The binder covered a surface of an AprI/Inh family metalloprotease inhibitor from Alphaproteobacteria, made up of several strands, an acidic loop and the C-terminal helix. The binder was a 126-residue nanobody, and residues are numbered sequentially along each chain. All structures and binding effects described here were computed, not measured.

Target sequence: MKRLVLAFLAIATPAMAADKLAPPSKVQTMWGDVAVMNAKDEDPCSVTLFDDKVPGGYRITQYDGCDKAYPVMAKVKAWRVYTDGQMSFADSKGKDLIRFKGKEYHYFAIKKVDGIAKIYSAQEVAE

Starting nanobody: QVQLQESGGGLVQAGGSLRLSCAASGSIVRIFAMGWYRQAPGKEREFVAGIDASGRTNYADSVKGRFTISRDNAKNTVYLQMNSLKPEDTAVYYCAVLAFVPIDPGSGRLTLKKYWGQGTQVTVSS

A model of the two together, with the target as the first chain:
């Protein structure tokens, strides 16, 4: 008599790949002053991206008026870079409030929040 | 309307030093970034040094350790201290400025614009 062994095939669904933060060496290529702008390159406000760690990512400071031009900036407490090269502004819990894609000195909002469309790095002082 | 005034170029012997200056004036609300480029005869213009509003600097590899960029925010002026000069540093040096400026007179709304100086000649003799 053959023994019937019921093998449950566990189909391991791949865990949704969590966004992985880039190593500090990547952050060190991207820190500095950036301009936050709308789609028409108007209403710029300055923020400074730092490479020291804070709750939620890396330290970000804002010049006066960023939160008046772009209300979401009142919630922004940190910035982050992901291994895929995307950048985000986040709250102190690390929740993305706005996410950008691009490279080096030119980043574009994946989805606009309060009209924020672009960030430009001051490291691009000329063409 | 923004104007850039460069100064400090000239002829210097190898191993010598020069200090370039660039003063920005006109309808500027904020200087976002300032920097220096150079162009030697028959070559493309190349980046030399940059400094942002927070004072973070960046240098071309060819000048690291020899050149120092700095700024005076009260005067809207950027400086390039060039030490240990070599003949290969011979070029026209251009100031570049990124600034927040009014879109329209009196509107209060701003845009970001890039400005170039006229250039100043630096010649390093061997």
């Amino acid at each position: 008599m053959k023994r019937l062994v019921l093998a449950f095939l566990a189909i391991a669904t791949p865990a949704m790949a969590a966004d992985k933060l880039a190593p500090p060496s990547k952050v060190q290529t991207m820190w500095g002053d950036v301009a936050v702008m709308n789609a028409k390159d108007e209403d710029p406000c300055s923020v400074t991206l730092f490479d020291d760690k804070v709750p939620g990512g890396y330290r970000i400071t804002q010049y006066d008026g960023c939160d008046k031009a772009y209300p979401v900036m009142a919630k922004v407490k940190a910035w982050r870079v992901y291994t895929d090269g995307q950048m985000s502004f986040a709250d102190s819990k690390g929740k993305d409030l706005i996410r950008f894609k691009g490279k080096e000195y030119h980043y574009f909002a994946i989805k606009k929040v309060d009209g924020i469309a672009k960030i430009y790095s001051a490291q691009e002082v000329a063409e | 309307q923004v104007q850039l005034q460069e100064s400090g170029g000239g002829l210097v012997q190898a191993g010598g030093s020069l200090r370039l200056s660039c003063a920005a004036s006109g309808s500027i609300v904020r200087i976002f970034a300032m920097g220096w480029y150079r162009q030697a005869p028959g070559k493309e213009r190349e980046f030399v040094a940059g400094i942002d509003a927070s004072g973070r600097t960046n240098y071309a590899d060819s000048v690291k350790g020899r050149f120092t960029i700095s700024r005076d925010n009260a005067k809207n002026t950027v400086y390039l201290q060039m030490n240990s000069l070599k003949p290969e540093d011979t070029a026209v040096y251009y100031c570049a400025v990124l600034a927040f400026v009014p879109i329209d007179p009196g509107s209060g709304r701003l845009t970001l614009k890039k400005y170039w100086g006229q250039g100043t000649q630096v010649t390093v003799s061997s």

In the starting model, CDR1 and CDR2 lay around the target strand bearing Asp33. CDR3 reached the target loop from Asp41 to Pro44, and framework residues met the helix.

## Candidate 1: L112Y

Leu112 in CDR3 rested against target Met37 and Tyr120. The L112Y variant was predicted to lose affinity, and the starting design was retained. Tyr112 could not be placed reliably, so poor accommodation of the larger ring was only a tentative explanation.

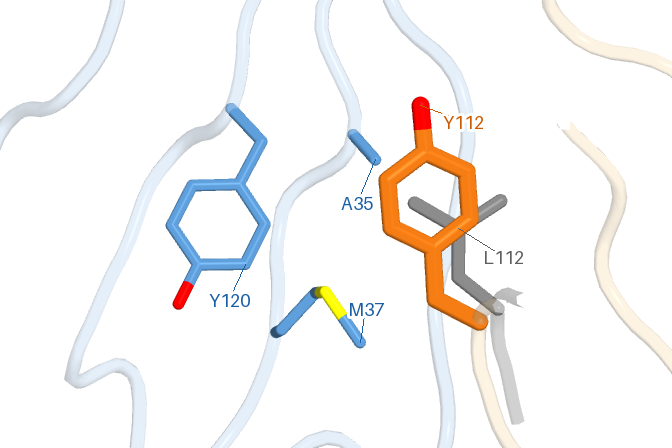
L112Y laid onto the earlier pose near target Ala35, Met37 and Tyr120, with the old side chain gray, the new one orange and target residues blue. In every panel, a dashed line is a polar contact in that particular model; some don't hold up in repeat predictions, and the text doesn't count them.

## Candidate 2: D52H+A53L+T111R

In CDR2, Asp52 touched target Ala122 and hydrogen-bonded to the backbone of target Asp33, close to its like charge, while Ala53 bonded to Asp33 through its own backbone. Thr111 in CDR3 bonded to the backbone of target Asp41. The combination tended to improve predicted binding and became the best design so far.

His52 kept the backbone bond and added target Gln123, Leu53 reached target Tyr63, and Arg111 formed a salt bridge with target Glu42. Binder Tyr37 also gained a bond to the target Glu124 backbone. Relieved repulsion, added packing and the charge pair could each have contributed.

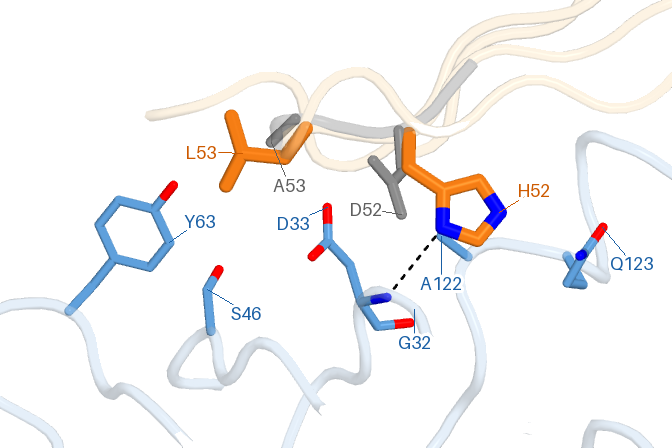
D52H+A53L beside target Asp33, Tyr63, Ala122 and Gln123.

## Candidate 3: G35V

Gly35 in CDR1 only grazed target Val125. For this binder, G35V was predicted to hinder binding greatly, and it was dropped. Val35 did pack against Val125, so the contacts did not explain the loss; a branched side chain may have crowded its surroundings.

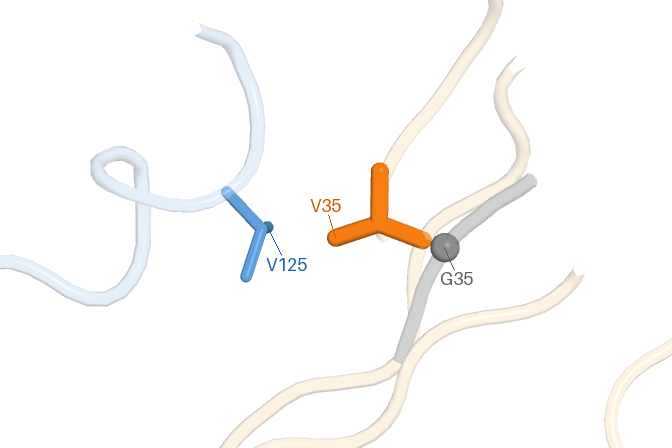
G35V beside target Val125.

## Candidate 4: L53G+N58K+I103A

Binder Leu53 lay against target Tyr63, Asn58 in CDR2 hydrogen-bonded to target Gln123, and Ile103 in CDR3 touched target Glu42. Introduced together, the mutations gave a severely compromised predicted affinity and were discarded.

Gly53 no longer reached Tyr63, Lys58 touched Gln123 without bonding, and Ala103 still met Glu42. Binder His52 lost its bond to target Asp33. These losses apparently outweighed a new salt bridge from binder Arg30 to target Asp64, although no single mutation could be blamed.

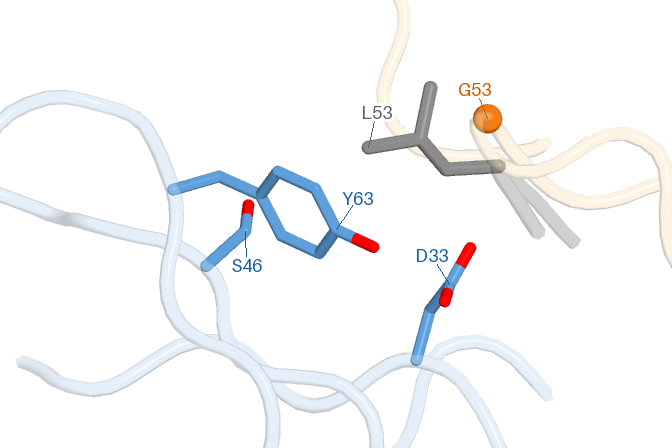
L53G beside target Asp33, Ser46 and Tyr63.

## Candidate 5: G35I

Isoleucine replaced binder Gly35, which had marginal contact with target Val125. Our model estimated that G35I sharply diminished binding, and glycine stayed. Ile35 found no stable partner, and binder Tyr37 and His52 lost their bonds to the target backbone. As with valine, added bulk seemed to fit poorly here.

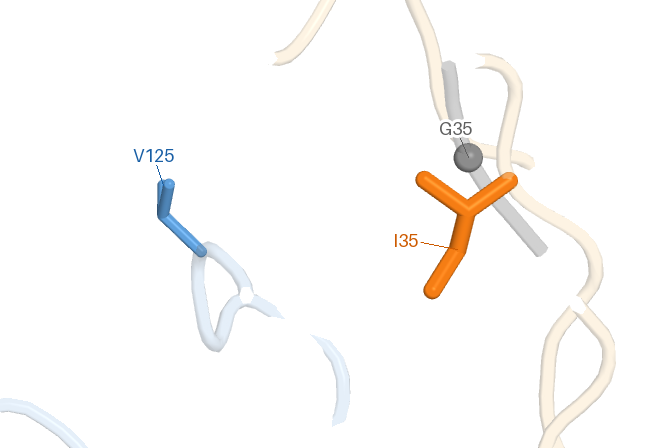
G35I beside target Val125.

## Candidate 6: L53T

Binder Leu53 combined a backbone bond to target Asp33 with packing against target Tyr63. The L53T variant was predicted to lose much affinity and was set aside. Thr53 kept the bond but not the packing, and binder Ser54 and Tyr37 each lost a hydrogen bond. The shorter, more polar side chain was probably unable to cover the aromatic ring.

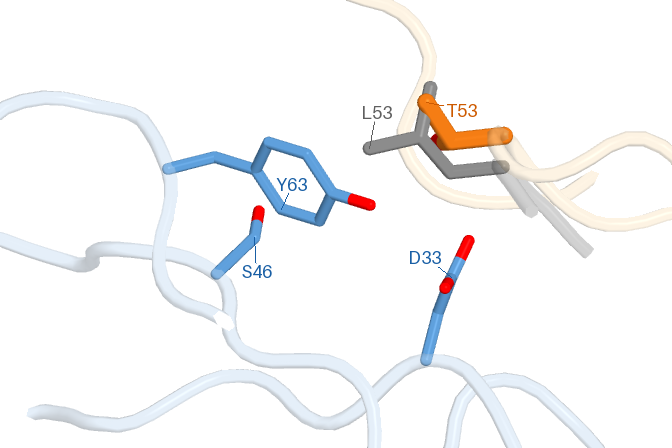
L53T beside target Asp33, Ser46 and Tyr63.

## Candidate 7: H52N

Binder His52 bonded to the target Asp33 backbone and touched target Ala122 and Gln123. H52N tended to worsen modelled binding considerably and was not kept. Asn52 lost that bond and the Gln123 contact, while binder Tyr37 and Arg56 also lost bonds. The histidine ring may have helped position the surrounding interface.

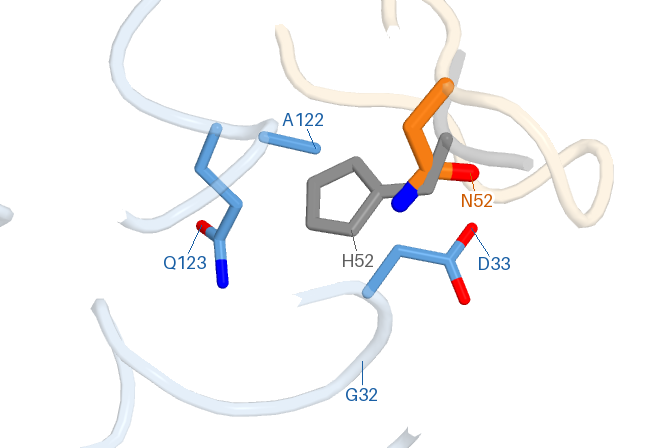
H52N beside target Gly32, Asp33, Ala122 and Gln123.

## Candidate 8: G50R+S54I+L112R

In CDR2, Gly50 brushed target Ala126 and Ser54 hydrogen-bonded to target Asp33. Binder Leu112 touched target Met37 and Tyr120 and shared a backbone bond with target Asp41. For this binder, the combination was predicted to hinder binding severely, and it was dropped.

Arg50 reached target Gln123, Ile54 traded its side-chain bond for packing against target Asp33, Thr48 and Phe50, and Arg112 paired with target Glu124 but lost its backbone bond. The lost hydrogen bonds may have mattered more than the new contacts, but the mutations were not tested separately.

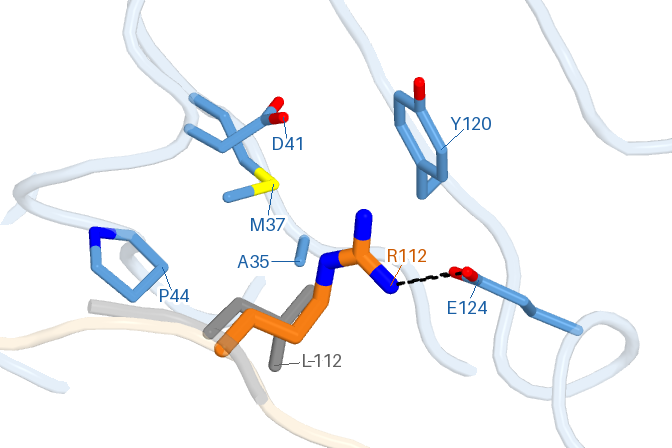
L112R beside target Met37, Asp41, Tyr120 and Glu124.

## Candidate 9: R56K

Arg56 in CDR2 lay against target Trp31 and bonded to its backbone. Introduced into the binder, R56K gave an improved predicted affinity, making this the best design so far. Lys56 made the same contacts, which left the gain unexplained.

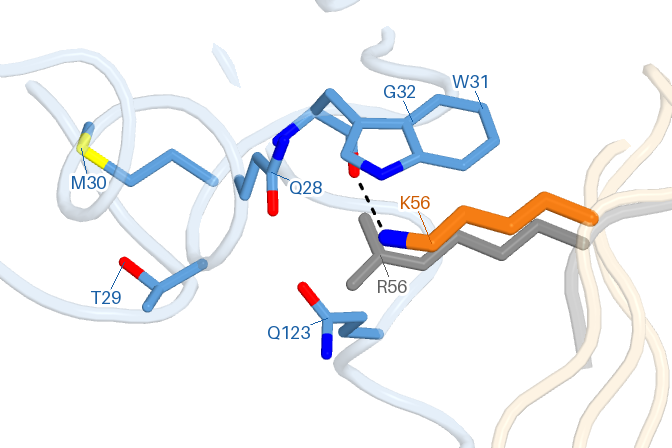
R56K beside target Gln28, Trp31, Gly32 and Gln123.

## Candidate 10: V29Y

Val29 in CDR1 had no lasting contact with the target. Our model estimated that V29Y left binding essentially unchanged, and valine was retained. Tyr29 likewise found no partner, suggesting that this position lay outside the interface.

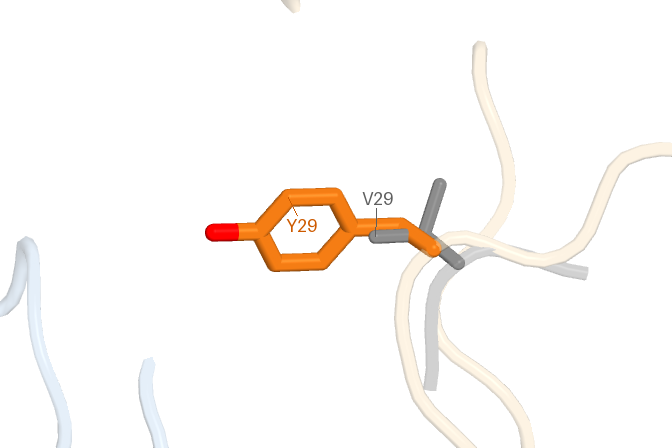
V29Y, with no target residue near enough to draw.

## Candidate 11: F32Y

Phe32 in CDR1 covered target Asp33, Val34, Ala35, Ser46 and Ala122. The F32Y variant was predicted to lose a great deal of affinity and was discarded. Tyr32 kept most of the packing and gained hydrogen bonds to the target backbone, while binder His52 lost contact with target Gly32. The contacts gave no clear explanation, though burying a hydroxyl may have cost more than its bonds returned.

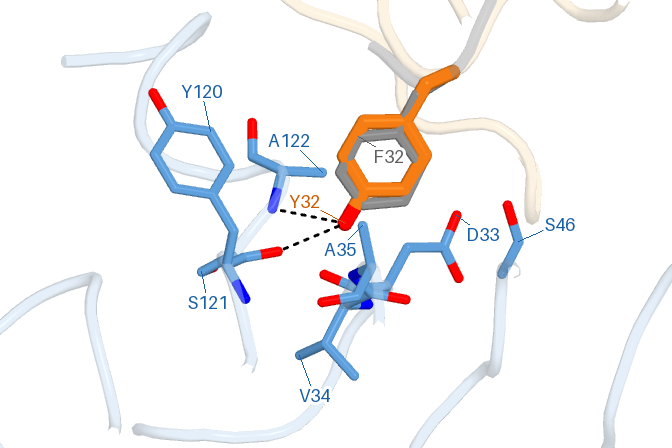
F32Y beside target Asp33, Val34, Ala35, Tyr120 and Ala122.

## Candidate 12: H52K

Binder His52 now touched target Gly32, Asp33 and Ala122, still bonding to the Asp33 backbone. H52K tended to worsen computed binding substantially, and histidine stayed. Lys52 bonded to the target Gln123 backbone instead, and binder Leu53 lost its bond to Asp33. A positive charge apparently could not substitute for the geometry of histidine.

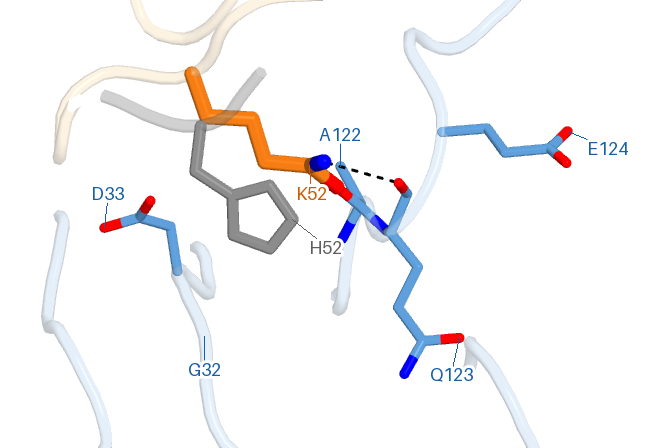
H52K beside target Gly32, Asp33, Ala122 and Gln123.

## Candidate 13: H52N

Asparagine again replaced binder His52 at target Gly32, Asp33 and Ala122, this time with Lys56 present. For this binder too, H52N was predicted to hinder binding greatly, and it was dropped. The Gly32 contact and the Asp33 backbone bond disappeared, as did the bond from binder Tyr37 to target Glu124, consistent with a positioning role for histidine.

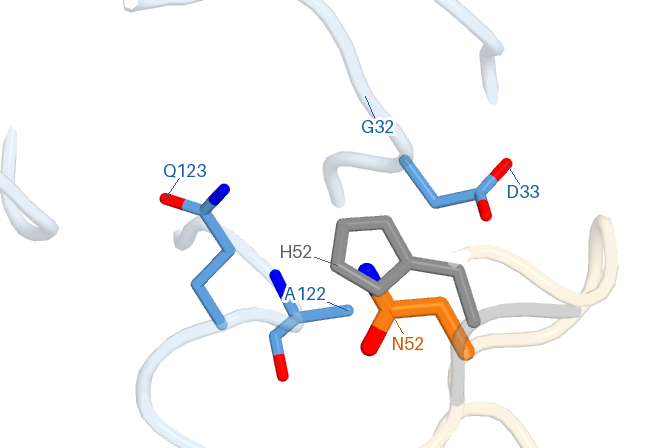
H52N near target Gly32, Asp33, Ala122 and Gln123.

## Candidate 14: M34A

Met34 in CDR1 made only glancing contact with target Val125. Introduced into the binder, M34A gave a greatly improved predicted affinity and produced the new best design so far. Ala34 merely brushed target Val125 and Ala126, so direct contacts did not account for the gain. The smaller side chain may have let the target helix settle against the nanobody.

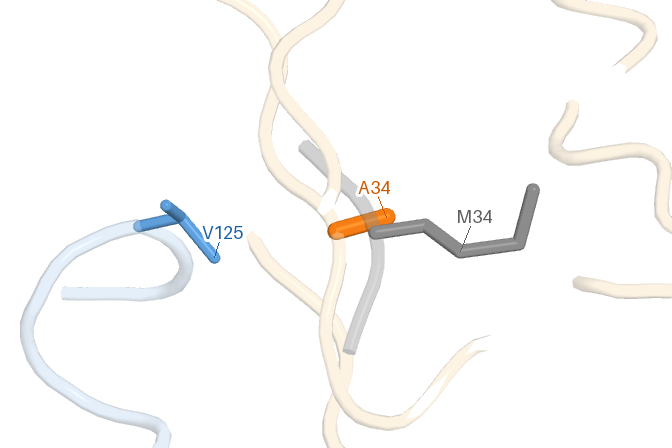
M34A beside target Val125.

## Candidate 15: A34L+H52T+L53F

Binder Ala34 bordered the target helix, His52 hydrogen-bonded to target Glu127 and the Asp33 backbone, and Leu53 met target Asp33 and Tyr63. Our model estimated that the combination strongly diminished binding, and it was not kept.

Leu34 grazed target Val125, Thr52 bonded to Asp33 but no longer to its backbone or to Glu127, and Phe53 touched Tyr63 but lost its bond to Asp33. Binder Phe47, Asn58 and Ala96 lost contacts with the target's C-terminal end. Renewed bulk at position 34 may have displaced the helix, though the CDR2 mutations could equally have been responsible.

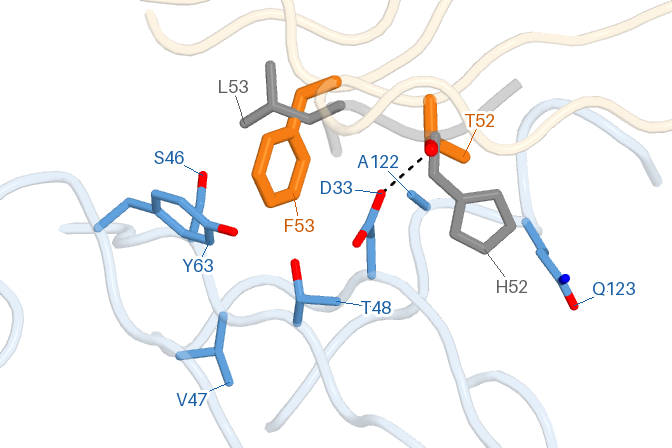
H52T+L53F beside target Asp33, Ser46, Tyr63 and Ala122.

## Candidate 16: K114D

Lys114 in CDR3 formed a salt bridge with target Glu124 and leaned on target Val125. The K114D variant was predicted to lose affinity, and lysine was retained. Asp114 held neither contact, probably because it was shorter and shared the charge of Glu124.

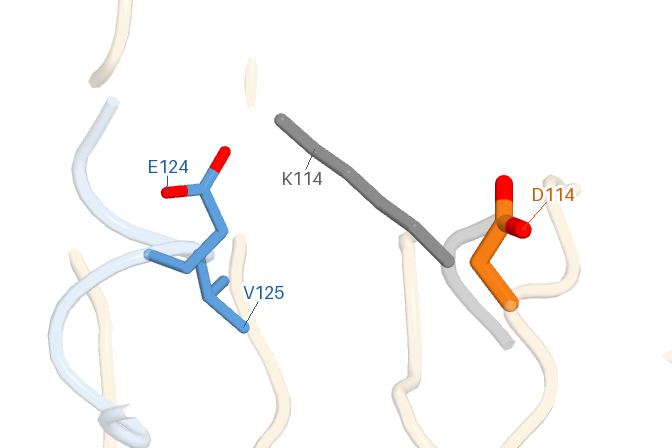
K114D beside target Glu124 and Val125.

## The final design and the target's preferences

Candidate 14 was the best overall. It carried M34A+D52H+A53L+R56K+T111R and was predicted to bind far better than the starting nanobody, with a confidently modelled interface.

Final nanobody: QVQLQESGGGLVQAGGSLRLSCAASGSIVRIFAAGWYRQAPGKEREFVAGIHLSGKTNYADSVKGRFTISRDNAKNTVYLQMNSLKPEDTAVYYCAVLAFVPIDPGSGRLRLKKYWGQGTQVTVSS

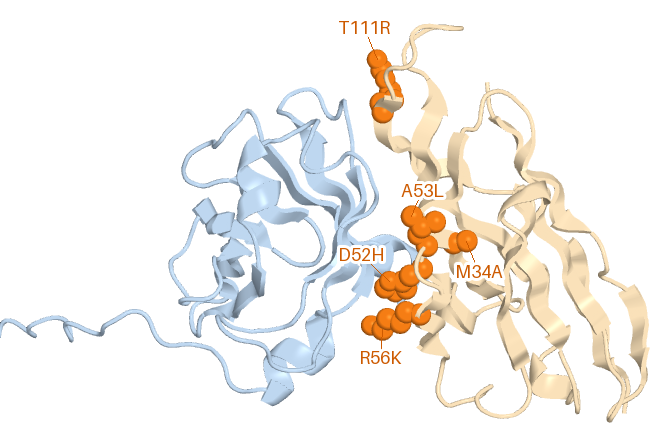
The final complex, with the target pale blue, the binder pale orange and side chains that differ from the start as orange spheres.

Around target Asp33, the predictions favored a binder with phenylalanine at 32, histidine at 52 to bond to the strand backbone, and leucine at 53 to reach target Tyr63. Binder Ser54 supplied further hydrogen bonding, and lysine was preferred to arginine at 56, where it met target Trp31 and, in the final model, Glu127.

Facing the helix, they favored small residues, binder Ala34 and Gly35, with a positive Lys114 opposite target Glu124. Binder Tyr37, Phe47 and Leu98 packed against this helix, and Arg109 paired with the acidic loop, although these were never varied. Leucine at 112 suited the hydrophobic patch of target Met37 and Tyr120.

The predictions argued against bulk at binder positions 34 and 35, tyrosine at 32 or 112, replacing His52, shortening Leu53 and placing an acid at 114. Extra contacts alone did not ensure better predicted binding.